The binder covered a stretch of β-strands and adjoining loops on a cupin type-2 domain-containing protein from the Terrabacteria group. This surface combined a hydrophobic patch, several acidic side chains and backbone groups free to form hydrogen bonds. The binder, a nanobody, met it mainly through CDR3, with further contacts from CDR2 and CDR1.

Target sequence: MHREELMSTPQSWAGIVRTPPGSASGWHHHGEYDSYIYGISGKTRLEFGPGGKESLEGEPGDVLYIPKGIVHRELALGSEEGAAFLVRVGKGEPVINVDGPDE

Starting nanobody: QVQLQESGGGLVQAGGSLRLSCAASGTISRGNAMGWYRQAPGKERELVAGIRGLGKIDYADSVKGRFTISRDNAKNTVYLQMNSLKPEDTAVYYCAVPVLGGFSSGGSADYWGQGTQVTVSS

Co-folded model of the target and the binder:
């Protein structure tokens, strides 16, 4: 997963996230950042919730929102690179890796 | 704080129609995705139809062609027109504002209505 910064302020970051085909992130949350995601290309699955059992899929043109502190991971579906415009609003460490969601 | 109030449920003969309404009170601050889930006795809650903030609509395969979701943004109200009703459509129907701006497999929502019973007799 590659994150390219386009702009930032003391309270925000905005950039392009690119996900190689068939790749998955580790489990993480964004600390005190709220995240807004606009899909540019590819299909992505988010996994979240107790035990990681809940999921939803994002396609180009979809707008998704991940509240601060929500443990999740992303999976790139299909054979195409995923790309999204991402805005984070908040402060502190933007990516906090964890072993997984609680039960 | 958002409160959701469903209306329009009831008893109907198979082949009949019902129109559900869901009015939202308060401010919906995280997009304005709204939708309908249903839960039949002994079954898990399932998505029926949803409309996302930019107008994308999702339907369950079992209702495509029979149900139509629509929204009146001026009234903060979403509707579900249910035509050609079948006994298997019998369930409690819940209006929801879903988590994360999309309609998840587990059916998590930031806000739920109280539910309205739809019963389709054969």
């Amino acid at each position: 997963m590659h994150r390219e910064e386009l702009m930032s302020t003391p309270q925000s970051w905005a950039g392009i996230v690119r996900t190689p085909p068939g790749s998955a992130s580790g489990w993480h949350h964004h600390g005190e950042y709220d995240s807004y995601i606009y899909g540019i290309s590819g299909k992505t699955r988010l996994e979240f919730g107790p035990g990681g059992k809940e999921s939803l899929e994002g396609e180009p043109g979809d707008v998704l929102y991940i509240p601060k502190g929500i443990v999740h991971r992303e999976l790139a579906l299909g054979s195409e690179e995923g790309a999204a415009f991402l805005v984070r609003v908040g402060k502190g460490e933007p990516v906090i890796n964890v072993d997984g969601p609680d039960e | 704080q958002v409160q959701l109030q469903e209306s329009g449920g009831g008893l109907v003969q198979a082949g009949g129609s019902l129109r559900l309404s869901c009015a939202a009170s308060g401010t919906i601050s995280r997009g304005n995705a709204m939708g309908w889930y249903r839960q039949a006795p002994g079954k898990e809650r399932e998505l029926v139809a949803g409309i996302r903030g930019l107008g994308k609509i999702d339907y369950a395969d079992s209702v495509k062609g029979r149900f139509t979701i629509s929204r009146d943004n001026a009234k903060n109200t979403v509707y579900l027109q249910m035509n050609s009703l079948k006994p298997e459509d019998t369930a409690v129907y819940y209006c929801a504002v879903p988590v994360l701006g999309g309609f998840s497999s587990g059916g998590s929502a930031d806000y739920w209505g109280q539910g309205t019973q739809v019963t389709v007799s054969s």

All structures and binding outcomes were computed, and none was tested experimentally. Residues are numbered sequentially along each chain, not by an antibody scheme. Each variant was built on the reference, the best design so far, which remained in place unless a replacement is noted.

## Position 99

The first mutation was V to D at position 99 in CDR3, where valine packed against target F48. The resulting nanobody was predicted to be a looser binder than the reference. It could not be placed confidently on the target, probably because a carboxylate is costly to bury against an aromatic ring.

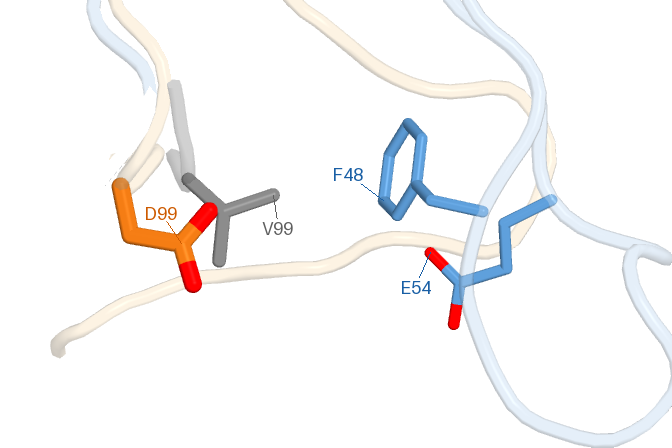
V to D at position 99 near target F48 and E54, with the old side chain gray, the new one orange and target residues blue. Throughout, dashed lines are the polar contacts of just the one model drawn; the text counts only contacts that most of the models share.

## Positions 101 and 103

This variant combined G to D at position 101 with F to D at position 103. The glycine had grazed target V63 and L64, and the phenylalanine target L56. Judged against the reference, the pair greatly diminished predicted binding. No reliable pose emerged. Two added negative charges may have suited this greasy, acidic surface poorly, although their effects could not be separated.

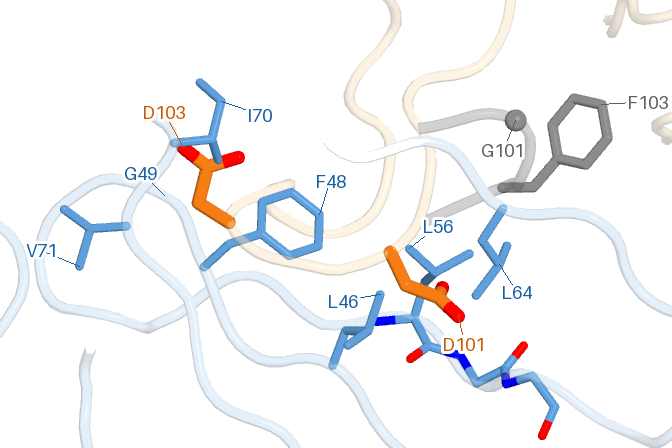
G to D at position 101 and F to D at position 103, overlaid on the earlier pose, with target F48, L56 and L64.

## Position 101

G to V at position 101 altered only the glycine lying beside target V63 and L64. With it applied, modelled binding was sharply reduced, and the binding mode became uncertain. Valine adds no charge, so its β-branched shape may have conflicted with the loop's conformation.

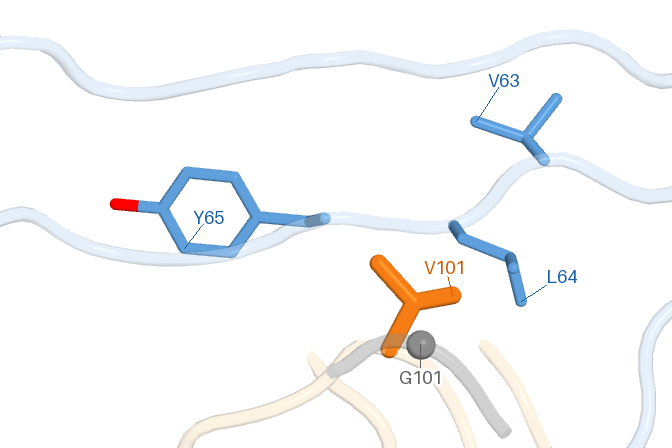
G to V at position 101, with target V63, L64 and Y65.

## Position 54

In CDR2, L to Y at position 54 replaced a leucine resting on target V63. The variant was expected to bind about as tightly as the reference. Tyrosine packed on target D62 and V63 and hydrogen-bonded to the V63 backbone, but these extra contacts brought no evident benefit.

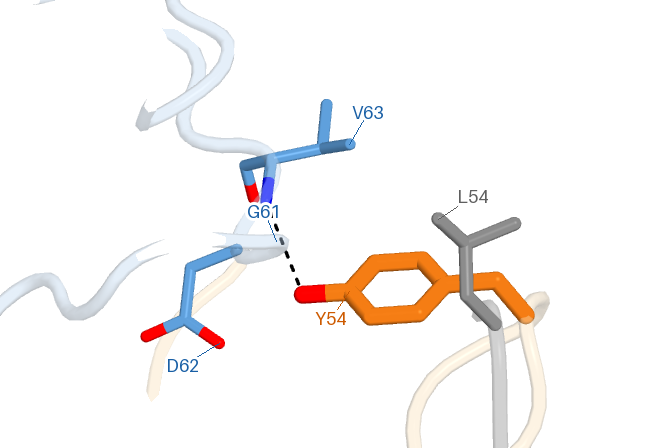
L to Y at position 54, with target G61, D62 and V63.

## Position 106

G to R at position 106 changed a CDR3 glycine that only brushed target E54. The mutation conferred improved predicted binding, and the variant became the reference. Arginine packed against E54. Its charge might have complemented the acidic surface, but no salt bridge appeared and the cause remained uncertain.

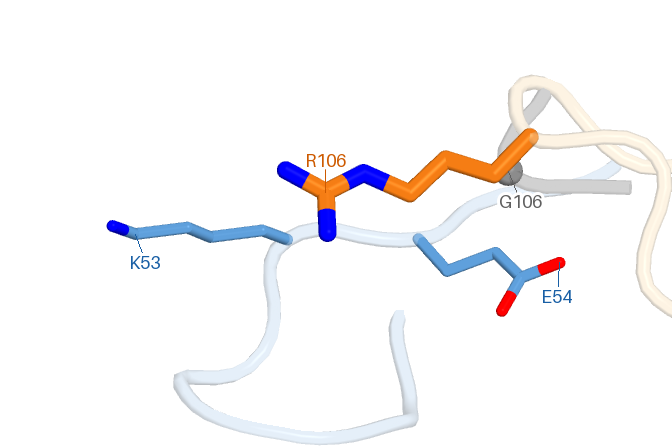
G to R at position 106, with target K53 and E54.

## Positions 102 and 109

G to L at position 102 was paired with A to Y at position 109. The glycine had lain lightly against target L56 and L64, while the alanine had no stable contact. With both applied, computed binding was enhanced, and both were carried forward.

Leucine packed on target L56 and D62, and tyrosine on target F48 and I70. Binder V99 shifted from F48 to target Y65, binder G107 gained a backbone hydrogen bond to target E54, and binder L54 left target V63. Fuller coverage of the hydrophobic patch plausibly explained the gain, though neither mutation was isolated.

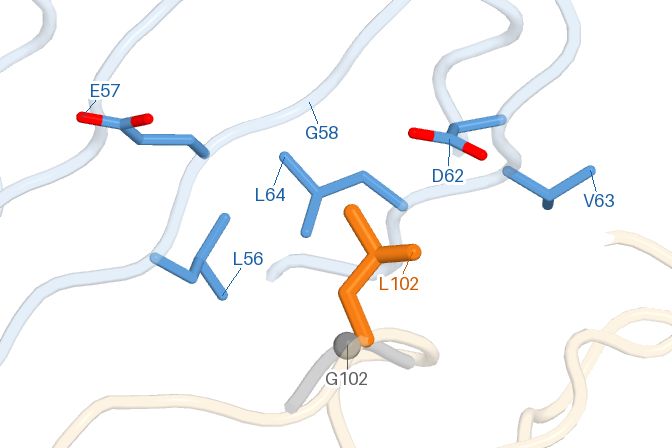
G to L at position 102, with target L56, D62 and L64.

## Position 100

L to Y at position 100 replaced a leucine that packed on target F48, L56 and P67 and shared a backbone hydrogen bond with target Y65. The result was a looser binder in the model. Tyrosine kept these contacts, but binder S104 lost target F48 and binder Y109 lost target I70, suggesting that the hydroxyl-bearing ring disturbed its neighbours.

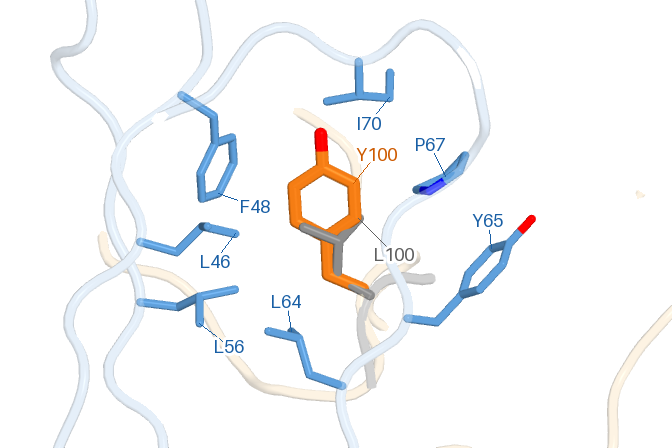
L to Y at position 100, with target F48, L56, Y65 and P67.

## Position 105

S to T at position 105 concerned a serine hydrogen-bonded to the backbone of target S55. Against the reference, it conferred essentially no change in predicted binding. Threonine preserved those bonds, presumably because it offers the same backbone and a hydroxyl, although binder R106 lost a contact with target K53.

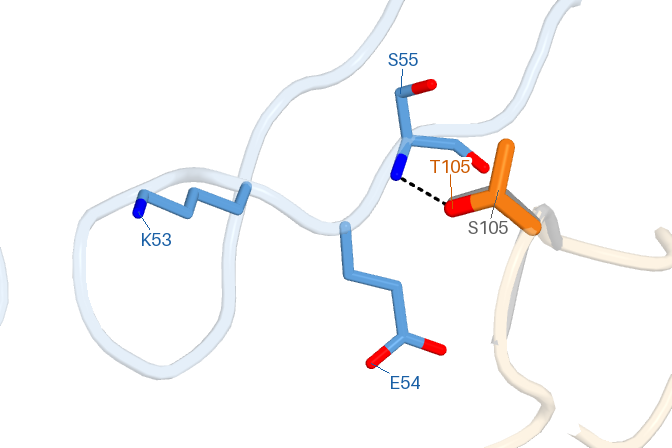
S to T at position 105, with target K53, E54 and S55.

## Positions 104 and 109

S to Y at position 104 accompanied Y to W at position 109. The serine had packed on target F48, E54 and L56 and hydrogen-bonded to E54, while the tyrosine covered target F48 and I70. With these mutations, binding was predicted to be reduced. Both new rings retained the packing, and tryptophan also reached target G49, but position 104 lost its hydrogen bond. That loss or the combined bulk may have been responsible.

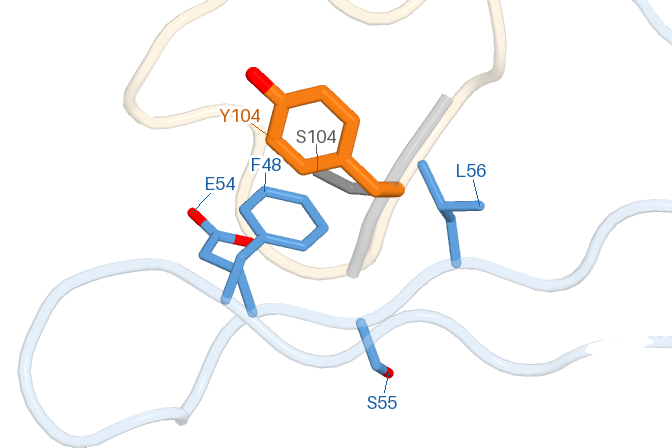
S to Y at position 104, with target F48, E54 and L56.

## Phenylalanine at position 102

L to F at position 102 replaced the leucine lying on target L56 and D62. The variant was predicted to be a far looser binder than the reference. Phenylalanine kept both contacts and added target E57 and G58, so lost packing was not the explanation. A rigid ring may have fitted poorly along this strand.

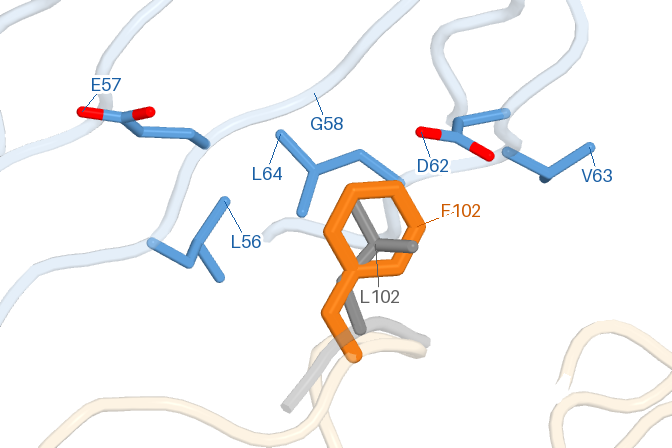
L to F at position 102, with target L56, E57, G58 and D62.

## Tyrosine at position 102

L to Y at position 102 exchanged the same leucine, with its contacts to target L56 and D62. This mutation greatly diminished modelled binding. Tyrosine scarcely reached L56 and lost D62, again suggesting that the site did not accommodate aromatic rings well.

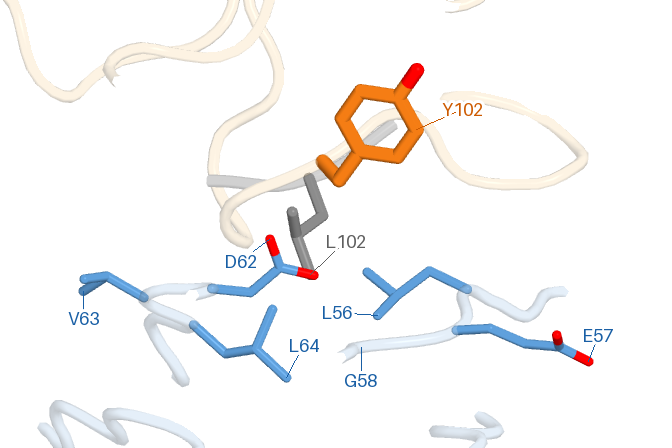
L to Y at position 102, with target L56, D62 and L64.

## Position 100 revisited

R was next introduced through L to R at position 100, where leucine sat among target F48, L56 and P67 and bonded to the Y65 backbone. With this applied, expected binding fell steeply. No dependable pose was obtained, consistent with the cost of placing a charge among nonpolar side chains.

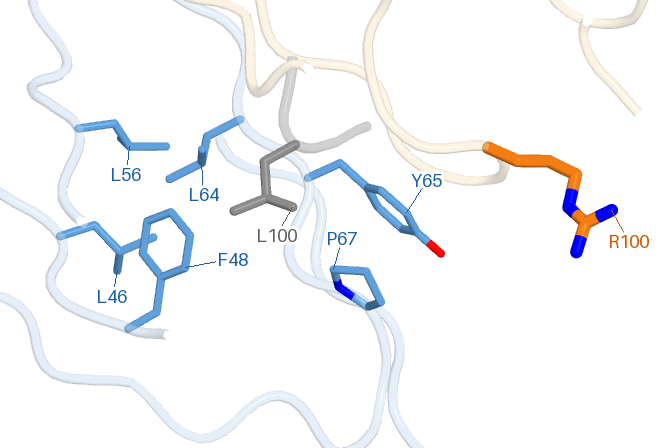
L to R at position 100, overlaid on the earlier pose, with target F48, L56, Y65 and P67.

## Position 56

In CDR2, K to H at position 56 replaced a lysine that formed a salt bridge with target E59. The variant was computed to be about as tight a binder as the reference. Histidine made no lasting contact, implying that the bridge contributed little, as is common for solvent-exposed ion pairs.

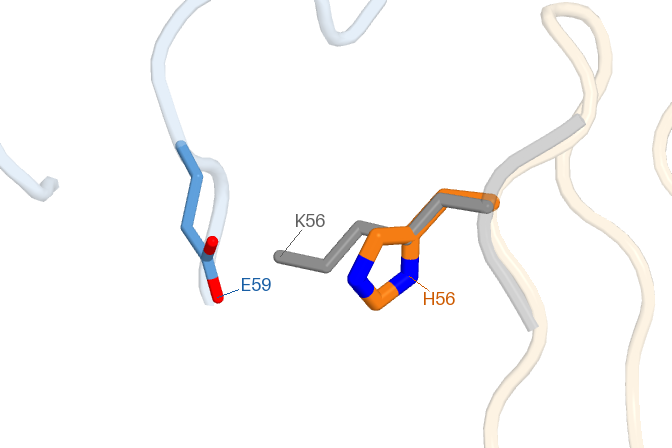
K to H at position 56, with target E59.

## Isoleucine at position 102

L to I at position 102 again changed the side chain packed on target L56 and D62. It left predicted binding roughly unchanged. Isoleucine held both contacts and added target L64, in keeping with a site that favored medium-sized aliphatic residues.

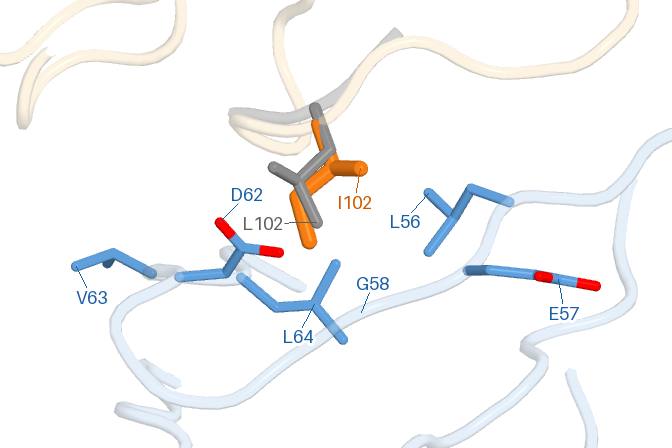
L to I at position 102, with target L56, D62 and L64.

## Positions 101 and 110

G to N at position 101 was combined with D to A at position 110. The glycine had skimmed target V63, and the aspartate had no persistent contact. With the pair applied, modelled binding was enhanced, and this variant became the reference.

Asparagine hydrogen-bonded to the V63 backbone, and binder L100 extended its packing to target L64 and Y65. Unlike valine, asparagine tolerates many backbone conformations typical of glycine. A110 made no steady contact, but removing a negative charge near an acidic target could also have helped.

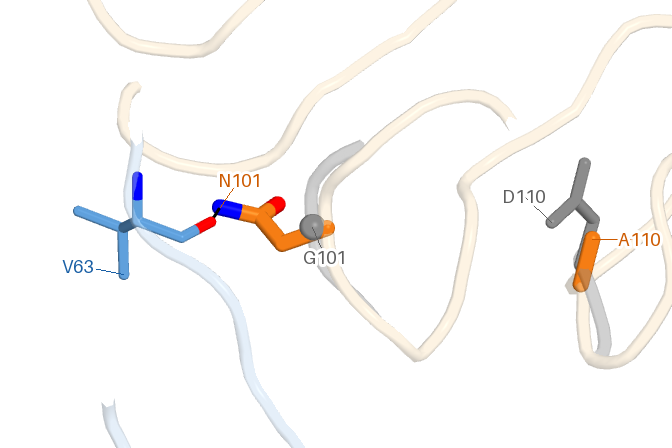
G to N at position 101 and D to A at position 110, with target V63.

## Positions 100 and 106

L to F at position 100 came with R to Y at position 106. The leucine had contacted target F48, L56, L64, Y65 and P67, and the arginine had packed on target E54 and bonded to it through its own backbone. The outcome was a predicted binder about as tight as the reference. Phenylalanine gained target L46, gave up packing on L64 and Y65, and kept the backbone bond, while tyrosine reproduced the arginine's contacts. Both seemed tolerated, although opposing effects could have cancelled.

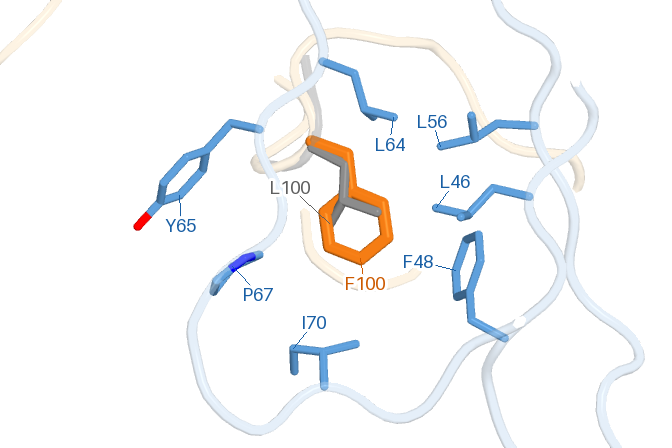
L to F at position 100, with target L46, F48, L56 and P67.

## Position 106 revisited

R to G at position 106 restored the original residue in place of the arginine lying against target E54. Judged against the reference, it improved computed binding and was carried forward. Glycine made only glancing contact with E54, and binder R52 and Y109 lost packing on target D62 and G49, respectively. The contacts did not explain the gain. Since the opposite mutation had helped earlier, the preference here may have depended on the surrounding loop.

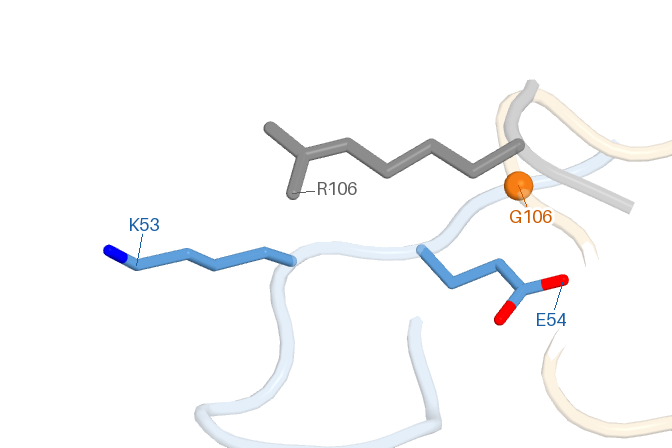
R to G at position 106, with target K53 and E54.

## Positions 52 and 100

R to Q at position 52 in CDR2 was joined by L to A at position 100. The arginine had formed salt bridges with target E59 and D62, and the leucine had occupied the hydrophobic patch. With both applied, predicted binding was greatly reduced. Glutamine hardly touched D62, and alanine retained only the backbone bond to target Y65. Either loss could have accounted for the decline.

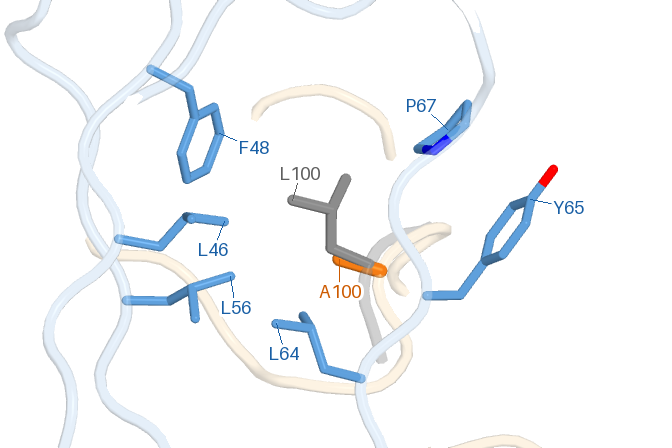
L to A at position 100, with target F48, L56, L64, Y65 and P67.

## Positions 101 and 103 revisited

N to K at position 101 was tested with F to L at position 103. In this reference the asparagine only grazed target V63, its hydrogen bond no longer evident, and the phenylalanine brushed target S55 and L56. The variant was modelled as a far looser binder and had no trustworthy pose. Such light contacts explained little, so one or both residues may instead have supported the shape of CDR3.

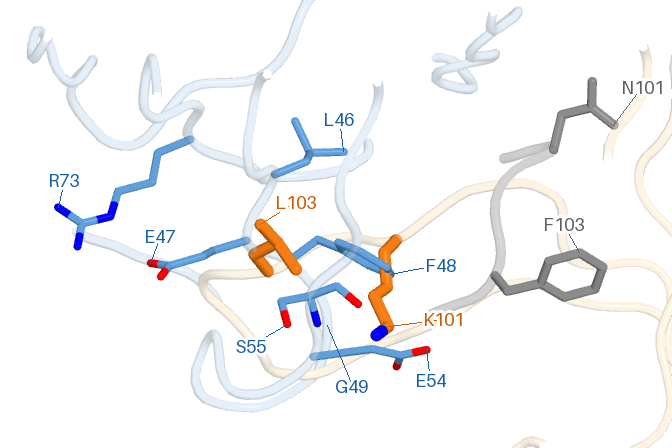
N to K at position 101 and F to L at position 103, overlaid on the earlier pose, with target F48, E54 and S55.

## The resulting design and the target's preferences

The best design carried G to N at position 101, G to L at position 102, A to Y at position 109 and D to A at position 110. It had a confidently modelled interface and was predicted to bind far better than the starting nanobody.

Final nanobody: QVQLQESGGGLVQAGGSLRLSCAASGTISRGNAMGWYRQAPGKERELVAGIRGLGKIDYADSVKGRFTISRDNAKNTVYLQMNSLKPEDTAVYYCAVPVLNLFSSGGSYAYWGQGTQVTVSS

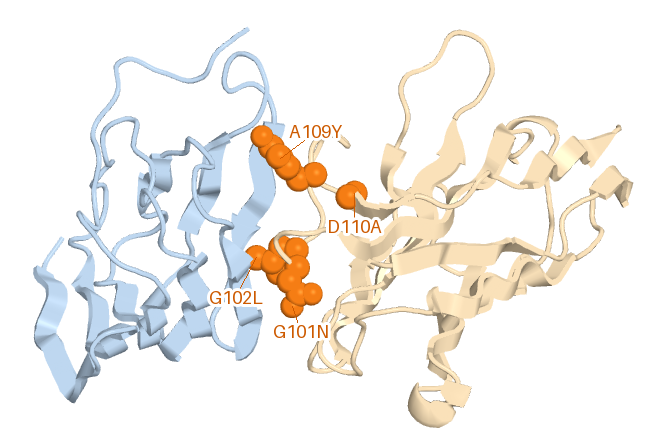
The final complex, with the target pale blue, the binder pale orange and side chains that differ from the start shown as orange spheres.

The predictions favored a CDR3 that covered the target's hydrophobic patch with closely fitting side chains. At binder position 100 this meant leucine, or possibly phenylalanine, against target F48, L56, L64, Y65 and P67, with a backbone bond to Y65. Position 102 suited leucine or isoleucine over target L56, D62 and L64, while binder V99 and Y109 covered target Y65, F48 and I70.

Around this patch, the favored design used small residues at binder positions 104, 105, 107 and 108 to hydrogen-bond with target E54 and S55, and kept binder R52 paired with target E59 and D62. Position 101 accepted glycine or asparagine, and F103 was retained in every favored design. Binder positions 54 and 56 were permissive, and position 106 showed no fixed preference.

The predictions argued against aspartate at 99, arginine or tyrosine at 100, valine at 101 and aromatic rings at 102. Paired mutations also counselled caution over charges at 101, replacing F103, enlarging 104 and 109 together, and shortening both R52 and L100.